# Mutating an antibody Fv against ribosomal protein eS24

The target is the small ribosomal subunit protein eS24 from a Thermoprotei archaeon.

Target sequence: MERPYQVDIKEDRVNKLLGRREVKLIIRHEFRGTPSRRDVKEILSKIFDIPPENIYIRRIETIYGSCISEVHAHLYFDKERGEALEPEYIKERDRRGEEK

The site spans several strands, the end of a helix and neighbouring loops, mixing hydrophobic and charged side chains. The binder is an antibody Fv.

Starting design: VH: DVQLQESGPSLVKPSQTLSLTCSVTGDSITNIYLSWIRKFPGNRLEYMGYVYDPASKYYNPSLKSRISITRDTSKNQYYLDLNSVTTEDTATYYCANNSGEYWGQGTLVTVSA VL: DIVLTQSPATLSVTPGNSVSLSCRASQSVNKWLHWYQQKSHESPRLLIKYATELLSGIPSRFSGSGSGTDFTLSINSVETEDFGMYFCQQRSLQGYTFGGGTKLEIK

Computed backbone of the complex, before any changes:
């Protein structure tokens, strides 16, 4: 039985020039360990009703010894804009999270 | 199973504030992101807005200064306040989750003198 | 700001025949378009999300197509339980709006 993540949204900004939503959130992951990038994309997909492939995780930082992670993400209205604007290492990092 | 239910007055007088509650069972509103939608006579739907956190909210521009959406996570409830109502605010009011997969049954609110 | 225009307003069909319902956006919504069914005295029911993705539990006779500004909901071999209102909804990063609806009725 999985316990749900507790999510606090700390920033949510629509950047119309870049066609993206820029989000910062806190995830409390009691009894589950640090969420994977795939887990975070699914959480954000559920919150904002946008496909995971349109979501780019910029940063996940777990506070050492805690069940609290800070997340910075970009959610693109147009996936092609995200593929063009986001750095390759971000996209490669997300692919590695999918291989397991 | 997730269930949503709207409650509040069925009759409101013009110039008053319409106040509704959406009660959630089967999951926490920290995991279910809710919106308010209304259906006018004549079958027109209007998305009203959401507030997930103080930093993450959206109000339909047509409702701007009249609408306030709040929530109480300890009661697992979402609230809608619509100020200064007129007869044009007569509608069936729904709460629904963001994806649109779960809807309450709706509550008809009539605005009349 | 984005206007969705649904046509026709009313569509009469004999059960067993197929129909297509149109939704046109005033500007591109990419694939961020949902289709809902609403029968009398019921809440809306989500049929299709992201223009083409059929929700679990929705009969396969329903399908969606399109992207950008022109979208179609198709019902192959309409059944009597399919009569009611159909709404499109855009859910772009720039706002949320519904179309005016198409009433599907028995011919």
């Amino acid at each position: 039985m999985e316990r749900p993540y507790q999510v606090d949204i700390k920033e949510d900004r629509v950047n119309k020039l870049l066609g993206r939503r820029e989000v910062k959130l806190i995830i409390r992951h009691e009894f589950r360990g640090t969420p994977s990038r795939r887990d975070v994309k699914e959480i954000l997909s559920k919150i904002f009703d946008i496909p995971p492939e349109n979501i780019y995780i910029r940063r996940i930082e777990t506070i050492y010894g805690s069940c609290i992670s800070e997340v910075h993400a970009h959610l693109y209205f147009d996936k092609e804009r995200g593929e063009a604007l986001e750095p390759e290492y971000i996209k490669e990092r997300d692919r590695r999270g999918e291989e397991k | 199973d997730v269930q949503l239910q709207e409650s509040g007055p069925s009759l409101v007088k013009p110039s008053q504030t319409l106040s509704l509650t959406c009660s959630v069972t089967g999951d926490s509103i920290t995991n279910i992101y809710l919106s308010w939608i209304r259906k006018f006579p004549g079958n027109r739907l209007e998305y009203m807005g959401y507030v997930y956190d103080p930093a993450s909210k959206y109000y339909n521009p047509s409702l701007k200064s009249r609408i306030s959406i709040t929530r109480d996570t300890s009661k697992n409830q979402y609230y809608l306040d619509l100020n200064s109502v007129t007869t044009e605010d007569t509608a069936t009011y729904y709460c629904a989750n963001n994806s649109g997969e779960y809807w309450g049954q709706g509550t008809l609110v009539t605005v009349s003198a | 700001d984005i206007v969705l225009t649904q046509s026709p307003a009313t569509l009469s069909v004999t059960p067993g025949n197929s129909v297509s319902l149109s939704c046109r956006a005033s500007q591109s919504v990419n694939k961020w378009l949902h289709w809902y069914q609403q029968k009398s005295h019921e809440s809306p029911r989500l049929l299709i999300k992201y223009a083409t993705e059929l929700l679990s539990g929705i009969p396969s006779r329903f399908s969606g197509s399109g992207s950008g500004t022109d979208f179609t909901l198709s019902i192959n071999s309409v059944e009597t339980e399919d009569f009611g209102m159909y709404f499109c909804q855009q859910r772009s990063l720039q706002g949320y709006t519904f179309g005016g609806g198409t009433k599907l009725e028995i011919k």

Binder residues are labelled VH or VL and numbered sequentially along each chain; unlabelled residues belong to the target. All structures and changes in binding are computed predictions, with no measurement to confirm them. Each round mutates the reference, the best design so far, and is compared with it.

## Round 1

Under VL R91P, predicted affinity falls sharply. In CDR-L3, VL Arg91 forms a salt bridge with Asp49, on the target loop following the helix. Proline removes the charge and constrains the backbone, either of which could matter. The mutant cannot be placed reliably on the target, so its contacts are unknown.

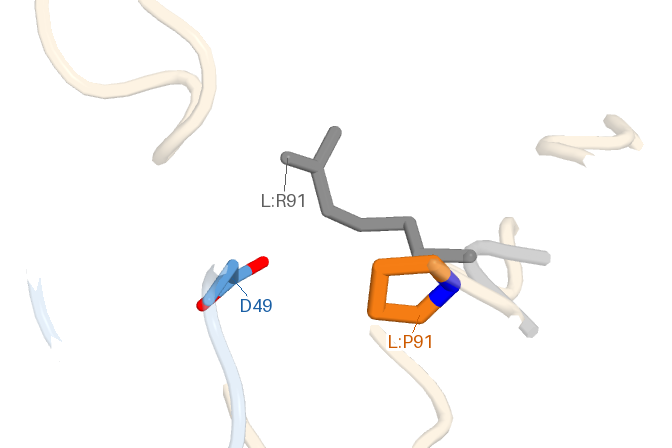
VL R91P near target Asp49, with the old side chain gray, the new one orange and the target blue. Throughout, dashed lines are the polar contacts of just the one model drawn; some don't hold up in repeat predictions, and the text doesn't count them.

## Round 2

According to the prediction, VH Y52F+A55K makes the binder worse at holding the target. In CDR-H2, VH Phe52 keeps the tyrosine's contacts with Ile9 and Ile47 and adds Val7. VH Lys55, like the alanine, lies against Lys10. Repulsion between the lysines is plausible, although neither mutation is tested alone.

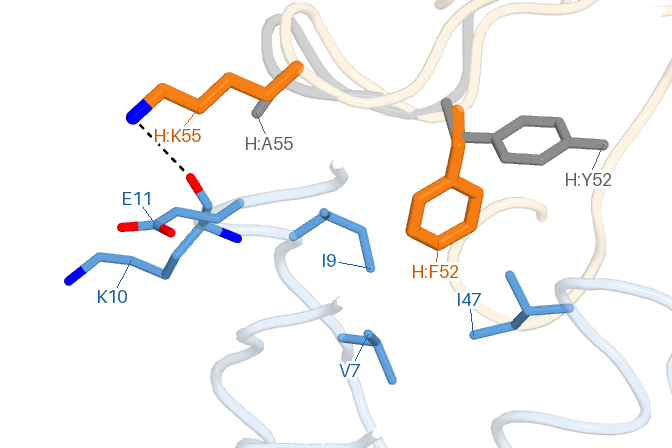
VH Y52F+A55K with target Val7, Ile9, Lys10 and Ile47.

## Round 3

By the model's reckoning, the VL L93W variant is a stronger binder than the reference. The CDR-L3 leucine touches Gly19, Arg20 and Phe77; tryptophan retains these and reaches Val14 and Arg21, while VL Gln94 also meets Val14. The broad indole probably covers this patch more fully. The mutation is carried forward.

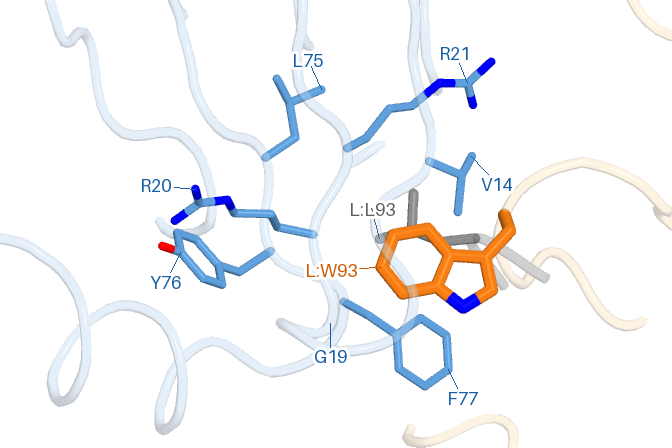
VL L93W with target Val14, Gly19, Arg20, Arg21 and Phe77.

## Round 4

Here VH S99N lowers predicted binding. The CDR-H3 serine only grazes Asp49, whereas asparagine rests against it, and VL Gln94 loses Val14. The closer approach brings no new hydrogen bond, but the contacts do not clearly explain the decline.

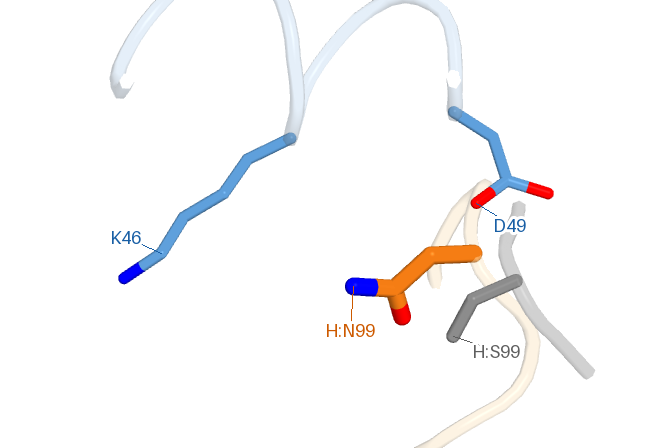
VH S99N with target Lys46 and Asp49.

## Round 5

With VH N31D+S99E, modelled binding is down against the reference. In CDR-H1, VH Asp31 remains as peripheral as the asparagine, brushing Pro4 and Tyr5. VH Glu99 trades a faint contact with Asp49 for a salt bridge to Lys46. VH Tyr52 gains a hydrogen bond to the Val7 backbone, and VL Gln94 loses Val14. Extra negative charge near an already acidic surface may outweigh the gains.

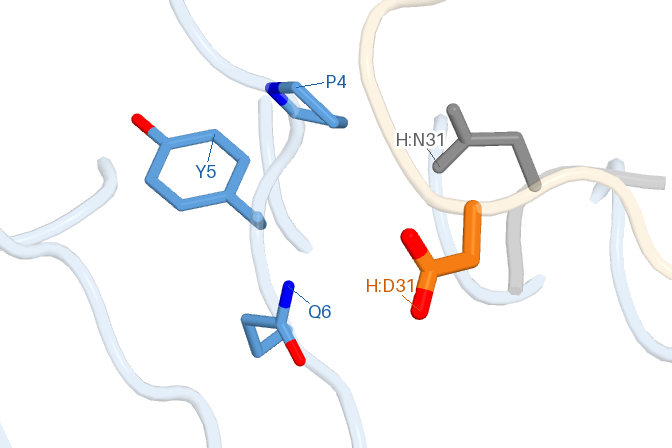
VH N31D with target Pro4, Tyr5 and Gln6.

## Round 6

Under VL R91H, computed affinity moves downward. Histidine still touches Asp49, but a hydrogen bond replaces the salt bridge, and VL Gln94 again loses Val14. Since histidine is mostly neutral, the result suggests that Asp49 prefers a positively charged partner.

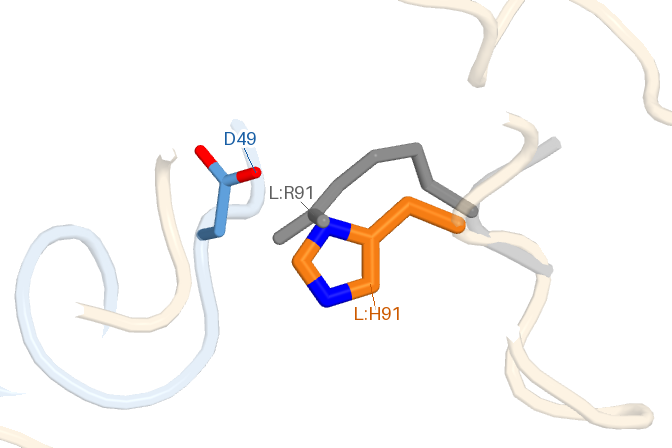
VL R91H with target Asp49.

## Round 7

The prediction is that VH S56G weakens the binder's hold. The CDR-H2 serine sits against Ile9 and hydrogen-bonds to Asp12. Glycine keeps no lasting contact, and VH Asp53 also loses its packing against Ile9. The small hydroxyl side chain appears to help secure this loop.

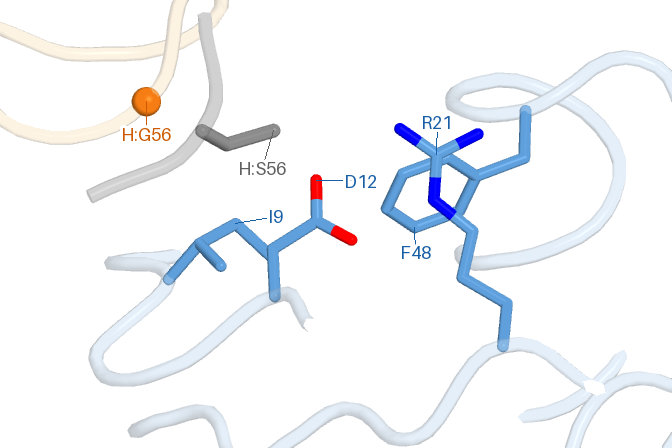
VH S56G with target Ile9, Asp12, Arg21 and Phe48.

## Round 8

The model rates VH D53N + VL W32M a stronger binder than the reference. VH Asp53 lies close to the like-charged Asp8; asparagine hydrogen-bonds to it instead and preserves the bond to the Ile9 backbone. In CDR-L1, VL Met32 keeps Ile50, Pro51 and Phe77, but gives up Asn54 and a hydrogen bond to the Phe77 backbone. Elsewhere, VL Asn30 gains Asp78, VL Gln94 loses Val14, and VL Glu53 nears target Glu53. Relief of repulsion at Asp8 is a plausible cause, though the mutations are not separated. Both are kept.

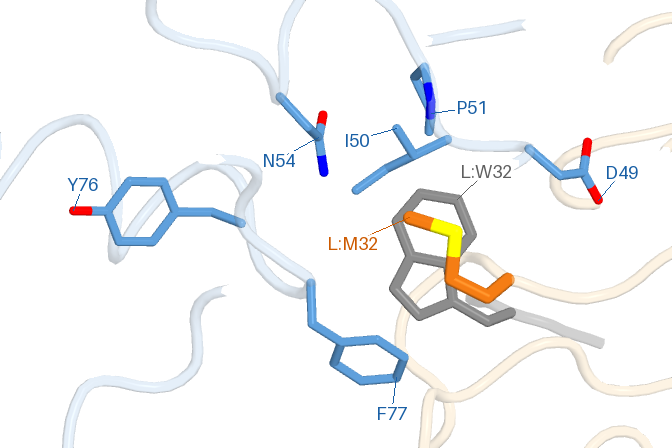
VL W32M with target Ile50, Pro51, Asn54 and Phe77.

## Round 9

Here VL M32F+W93T greatly lowers predicted binding. VL Phe32 retains Pro51 and Phe77 but loses Ile50. VL Trp93 covers Val14, Arg20, Tyr76 and Phe77 in the reference, whereas threonine has no persistent partner. Losing the indole may be the larger cost, which would agree with round 3.

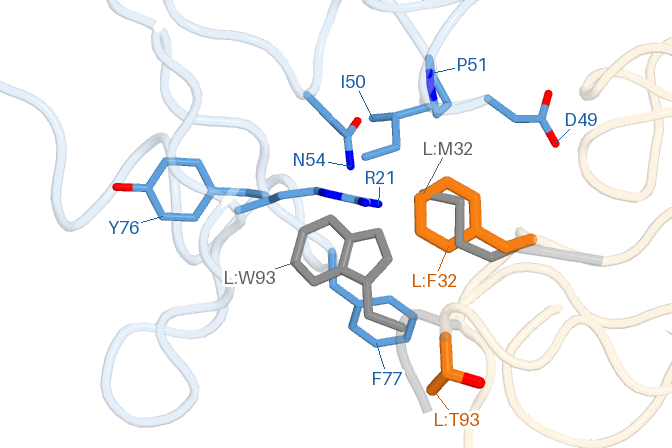
VL M32F+W93T with target Ile50, Pro51, Tyr76 and Phe77.

## Round 10

With VH Y33D + VL Y50S, computed binding is far below the reference. VH Tyr33, in CDR-H1, touches Ile47, while VL Tyr50, in CDR-L2, lies along Asp49, Ile50 and Pro51 and hydrogen-bonds to Asp49 and the Ile50 backbone. The mutant yields no trustworthy binding geometry. Placing a charge beside Ile47 and stripping the loop of its aromatic partner could both contribute.

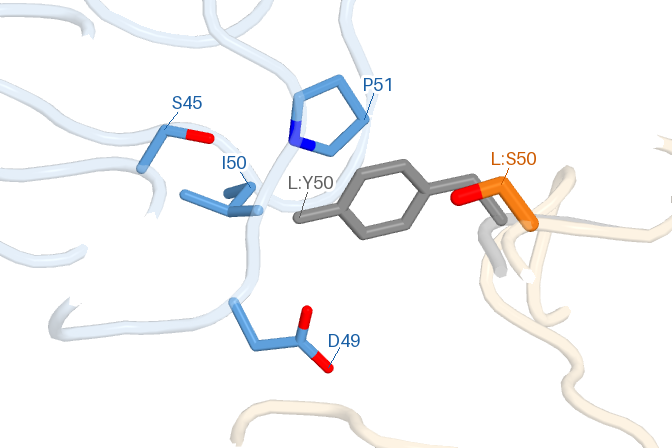
VL Y50S with target Asp49, Ile50 and Pro51.

## Round 11

Under VH Y33A+Y52F, predicted affinity moves upward. VH Ala33 still touches Ile47, and VH Phe52 adds Val7 to Ile9 and Ile47. VH Asn31 gains hydrogen bonds to the Tyr5 and Val7 backbone, and VH Ser99 settles against Asp49. Less bulk may let the VH loops sit closer. Y52F also appears in round 2, so its value may depend on context. The pair enters the reference.

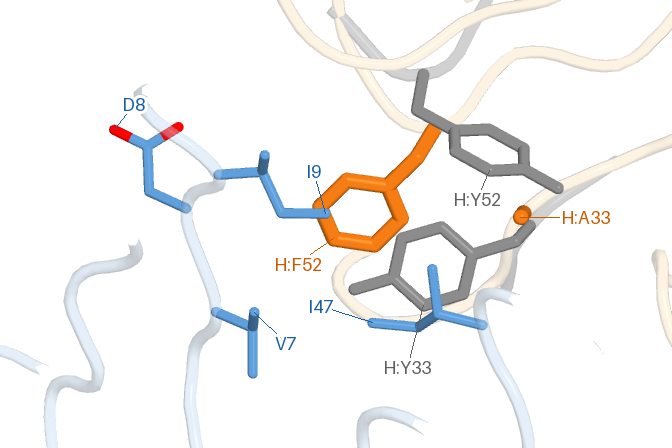
VH Y33A+Y52F with target Val7, Ile9 and Ile47.

## Round 12

According to the prediction, VH F52W makes the binder much worse at holding the target. Tryptophan keeps Val7, Ile9 and Ile47 and adds Phe48; VH Asn53 gains packing against Ile9, while VL Trp93 loses Val14. These contacts hardly explain so large a drop, although the bigger ring may strain the fit.

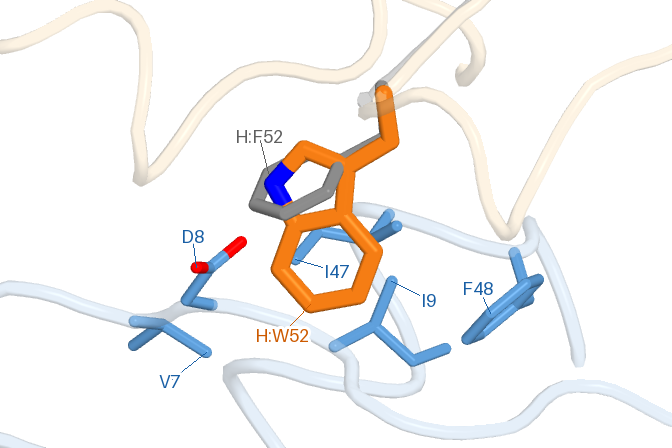
VH F52W with target Val7, Ile9, Ile47 and Phe48.

## Round 13

By the model's reckoning, VL M32F+H34K+R91Y binds about as well as the reference. VL Tyr91 touches Asp49 without the arginine's salt bridge, while VL Lys34 forms one in place of the histidine's hydrogen bond. VL Phe32 keeps the methionine's partners. VH Ser99, VL Asn30 and VL Trp93 lose Asp49, Asp78 and Val14, respectively. The relocated positive charge may compensate for the arginine. The reference is unchanged.

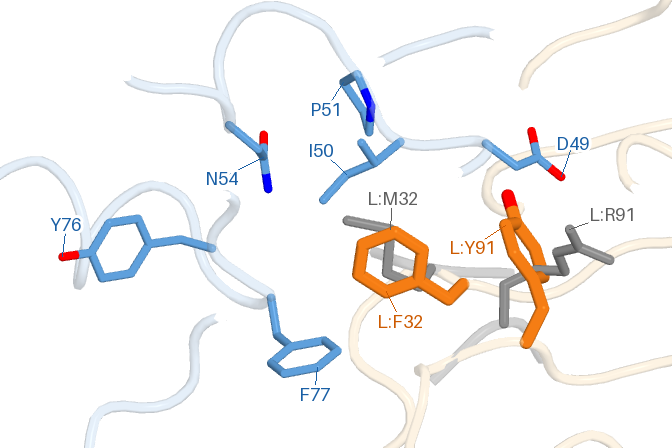
VL M32F+R91Y with target Asp49, Ile50, Pro51 and Phe77.

## Round 14

Here VH N53V + VL V29I reduces modelled binding. VH Val53 lacks the asparagine's hydrogen bonds to Asp8 and the Ile9 backbone and only skims those residues. VH Asn31 also loses its bond to Val7. VL position 29 scarcely reaches Phe77 in either form, so the lost polar contacts are the likelier cause.

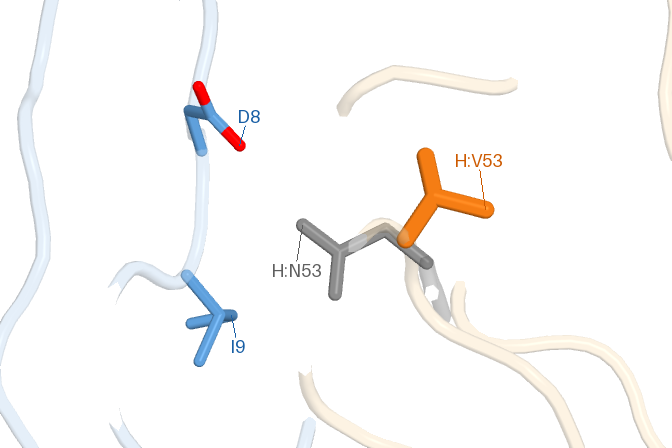
VH N53V with target Asp8 and Ile9.

## Round 15

With VH F52V+S56T, predicted binding is down relative to the reference. VH Val52 keeps Ile47 but loses Val7 and Ile9. VH Thr56 preserves the hydrogen bond to Asp12 and exchanges Ile9 for Phe48. VH Asn53 moves against Ile9, and VH Asn31 loses its bond to Val7. Valine is probably too short to span strand and helix, though the threonine may also contribute.

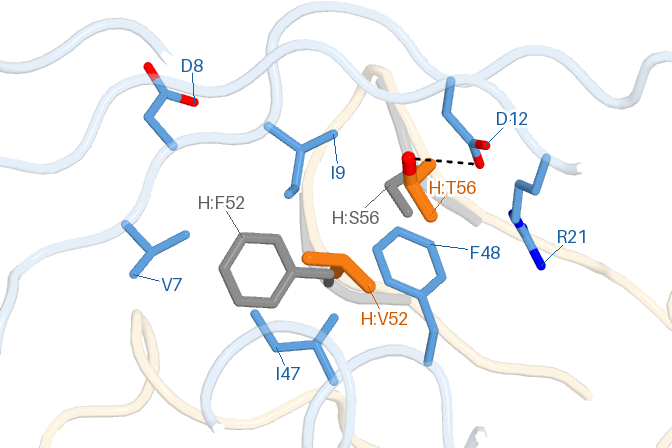
VH F52V+S56T with target Val7, Ile9, Asp12, Ile47 and Phe48.

## Round 16

Under VH N31I+Y50W+S99N, computed affinity rises. VH Ile31 stays against Val7 but gives up the asparagine's hydrogen bonds, while VH Thr30 now touches Gln6 and pairs backbone to backbone with Val7. VH Trp50 replaces a hydrogen bond to Arg21 with packing against Phe48, and VH Asn99 maintains contact with Asp49. Hydrophobic packing and backbone pairing may explain the gain, but no mutation can be credited individually, and S99N alone is unfavourable in round 4. All three are kept.

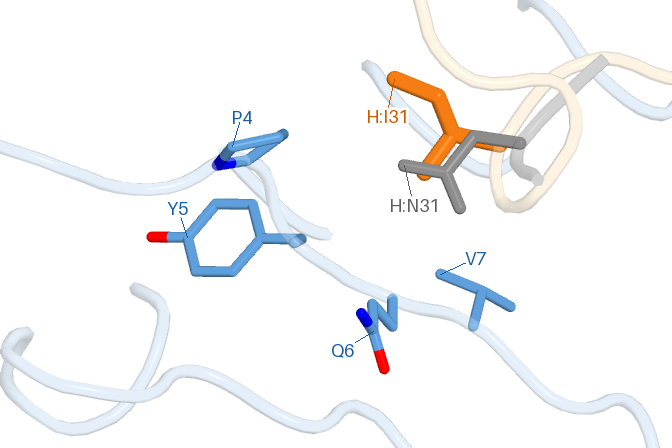
VH N31I with target Pro4, Tyr5, Gln6 and Val7.

## The resulting design

The best design comes from round 16 and carries VH N31I+Y33A+Y50W+Y52F+D53N+S99N with VL W32M+L93W. It is predicted to bind far better than the starting Fv, and its interface is modelled with confidence.

Final design: VH: DVQLQESGPSLVKPSQTLSLTCSVTGDSITIIALSWIRKFPGNRLEYMGWVFNPASKYYNPSLKSRISITRDTSKNQYYLDLNSVTTEDTATYYCANNNGEYWGQGTLVTVSA VL: DIVLTQSPATLSVTPGNSVSLSCRASQSVNKMLHWYQQKSHESPRLLIKYATELLSGIPSRFSGSGSGTDFTLSINSVETEDFGMYFCQQRSWQGYTFGGGTKLEIK

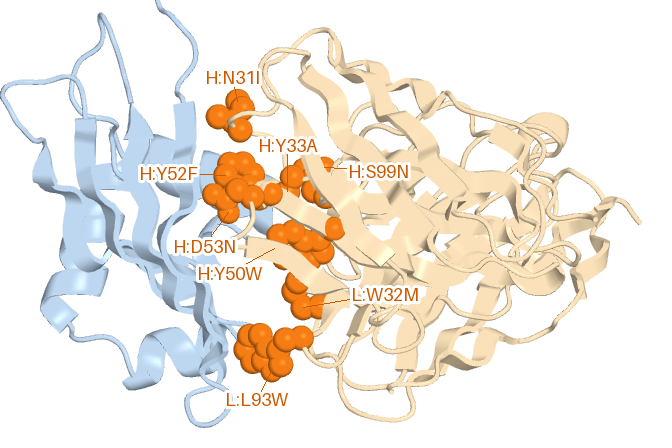
The final complex, with the target pale blue, the binder pale orange and side chains that differ from the start as orange spheres.

## What the target wants from a binder

In VL, the predictions favour a positive charge facing Asp49, supplied by VL Arg91 or possibly by lysine at VL 34. They also favour tryptophan at VL 93 over the patch formed by Val14, Arg20 and Phe77. VL Tyr50 and VL Met32 cover Ile50 and Pro51, although neither position is tested alone.

In VH, the preferred designs place phenylalanine at 52 across Val7, Ile9 and Ile47, a neutral hydrogen-bonding residue at 53 beside Asp8, and serine at 56 for Asp12. VH Ile31, VH Ala33 and VH Trp50 supply hydrophobic contacts, with support only from combined mutations.

The predictions argue against leaving Asp49 without a positive partner, putting proline at VL 91, enlarging VH 52 to tryptophan or removing the VH 56 side chain. Less directly, they disfavour small residues at VH 52, VL 50 and VL 93, and like charges beside Asp8 or Lys10. Added contacts alone do not ensure better predicted binding.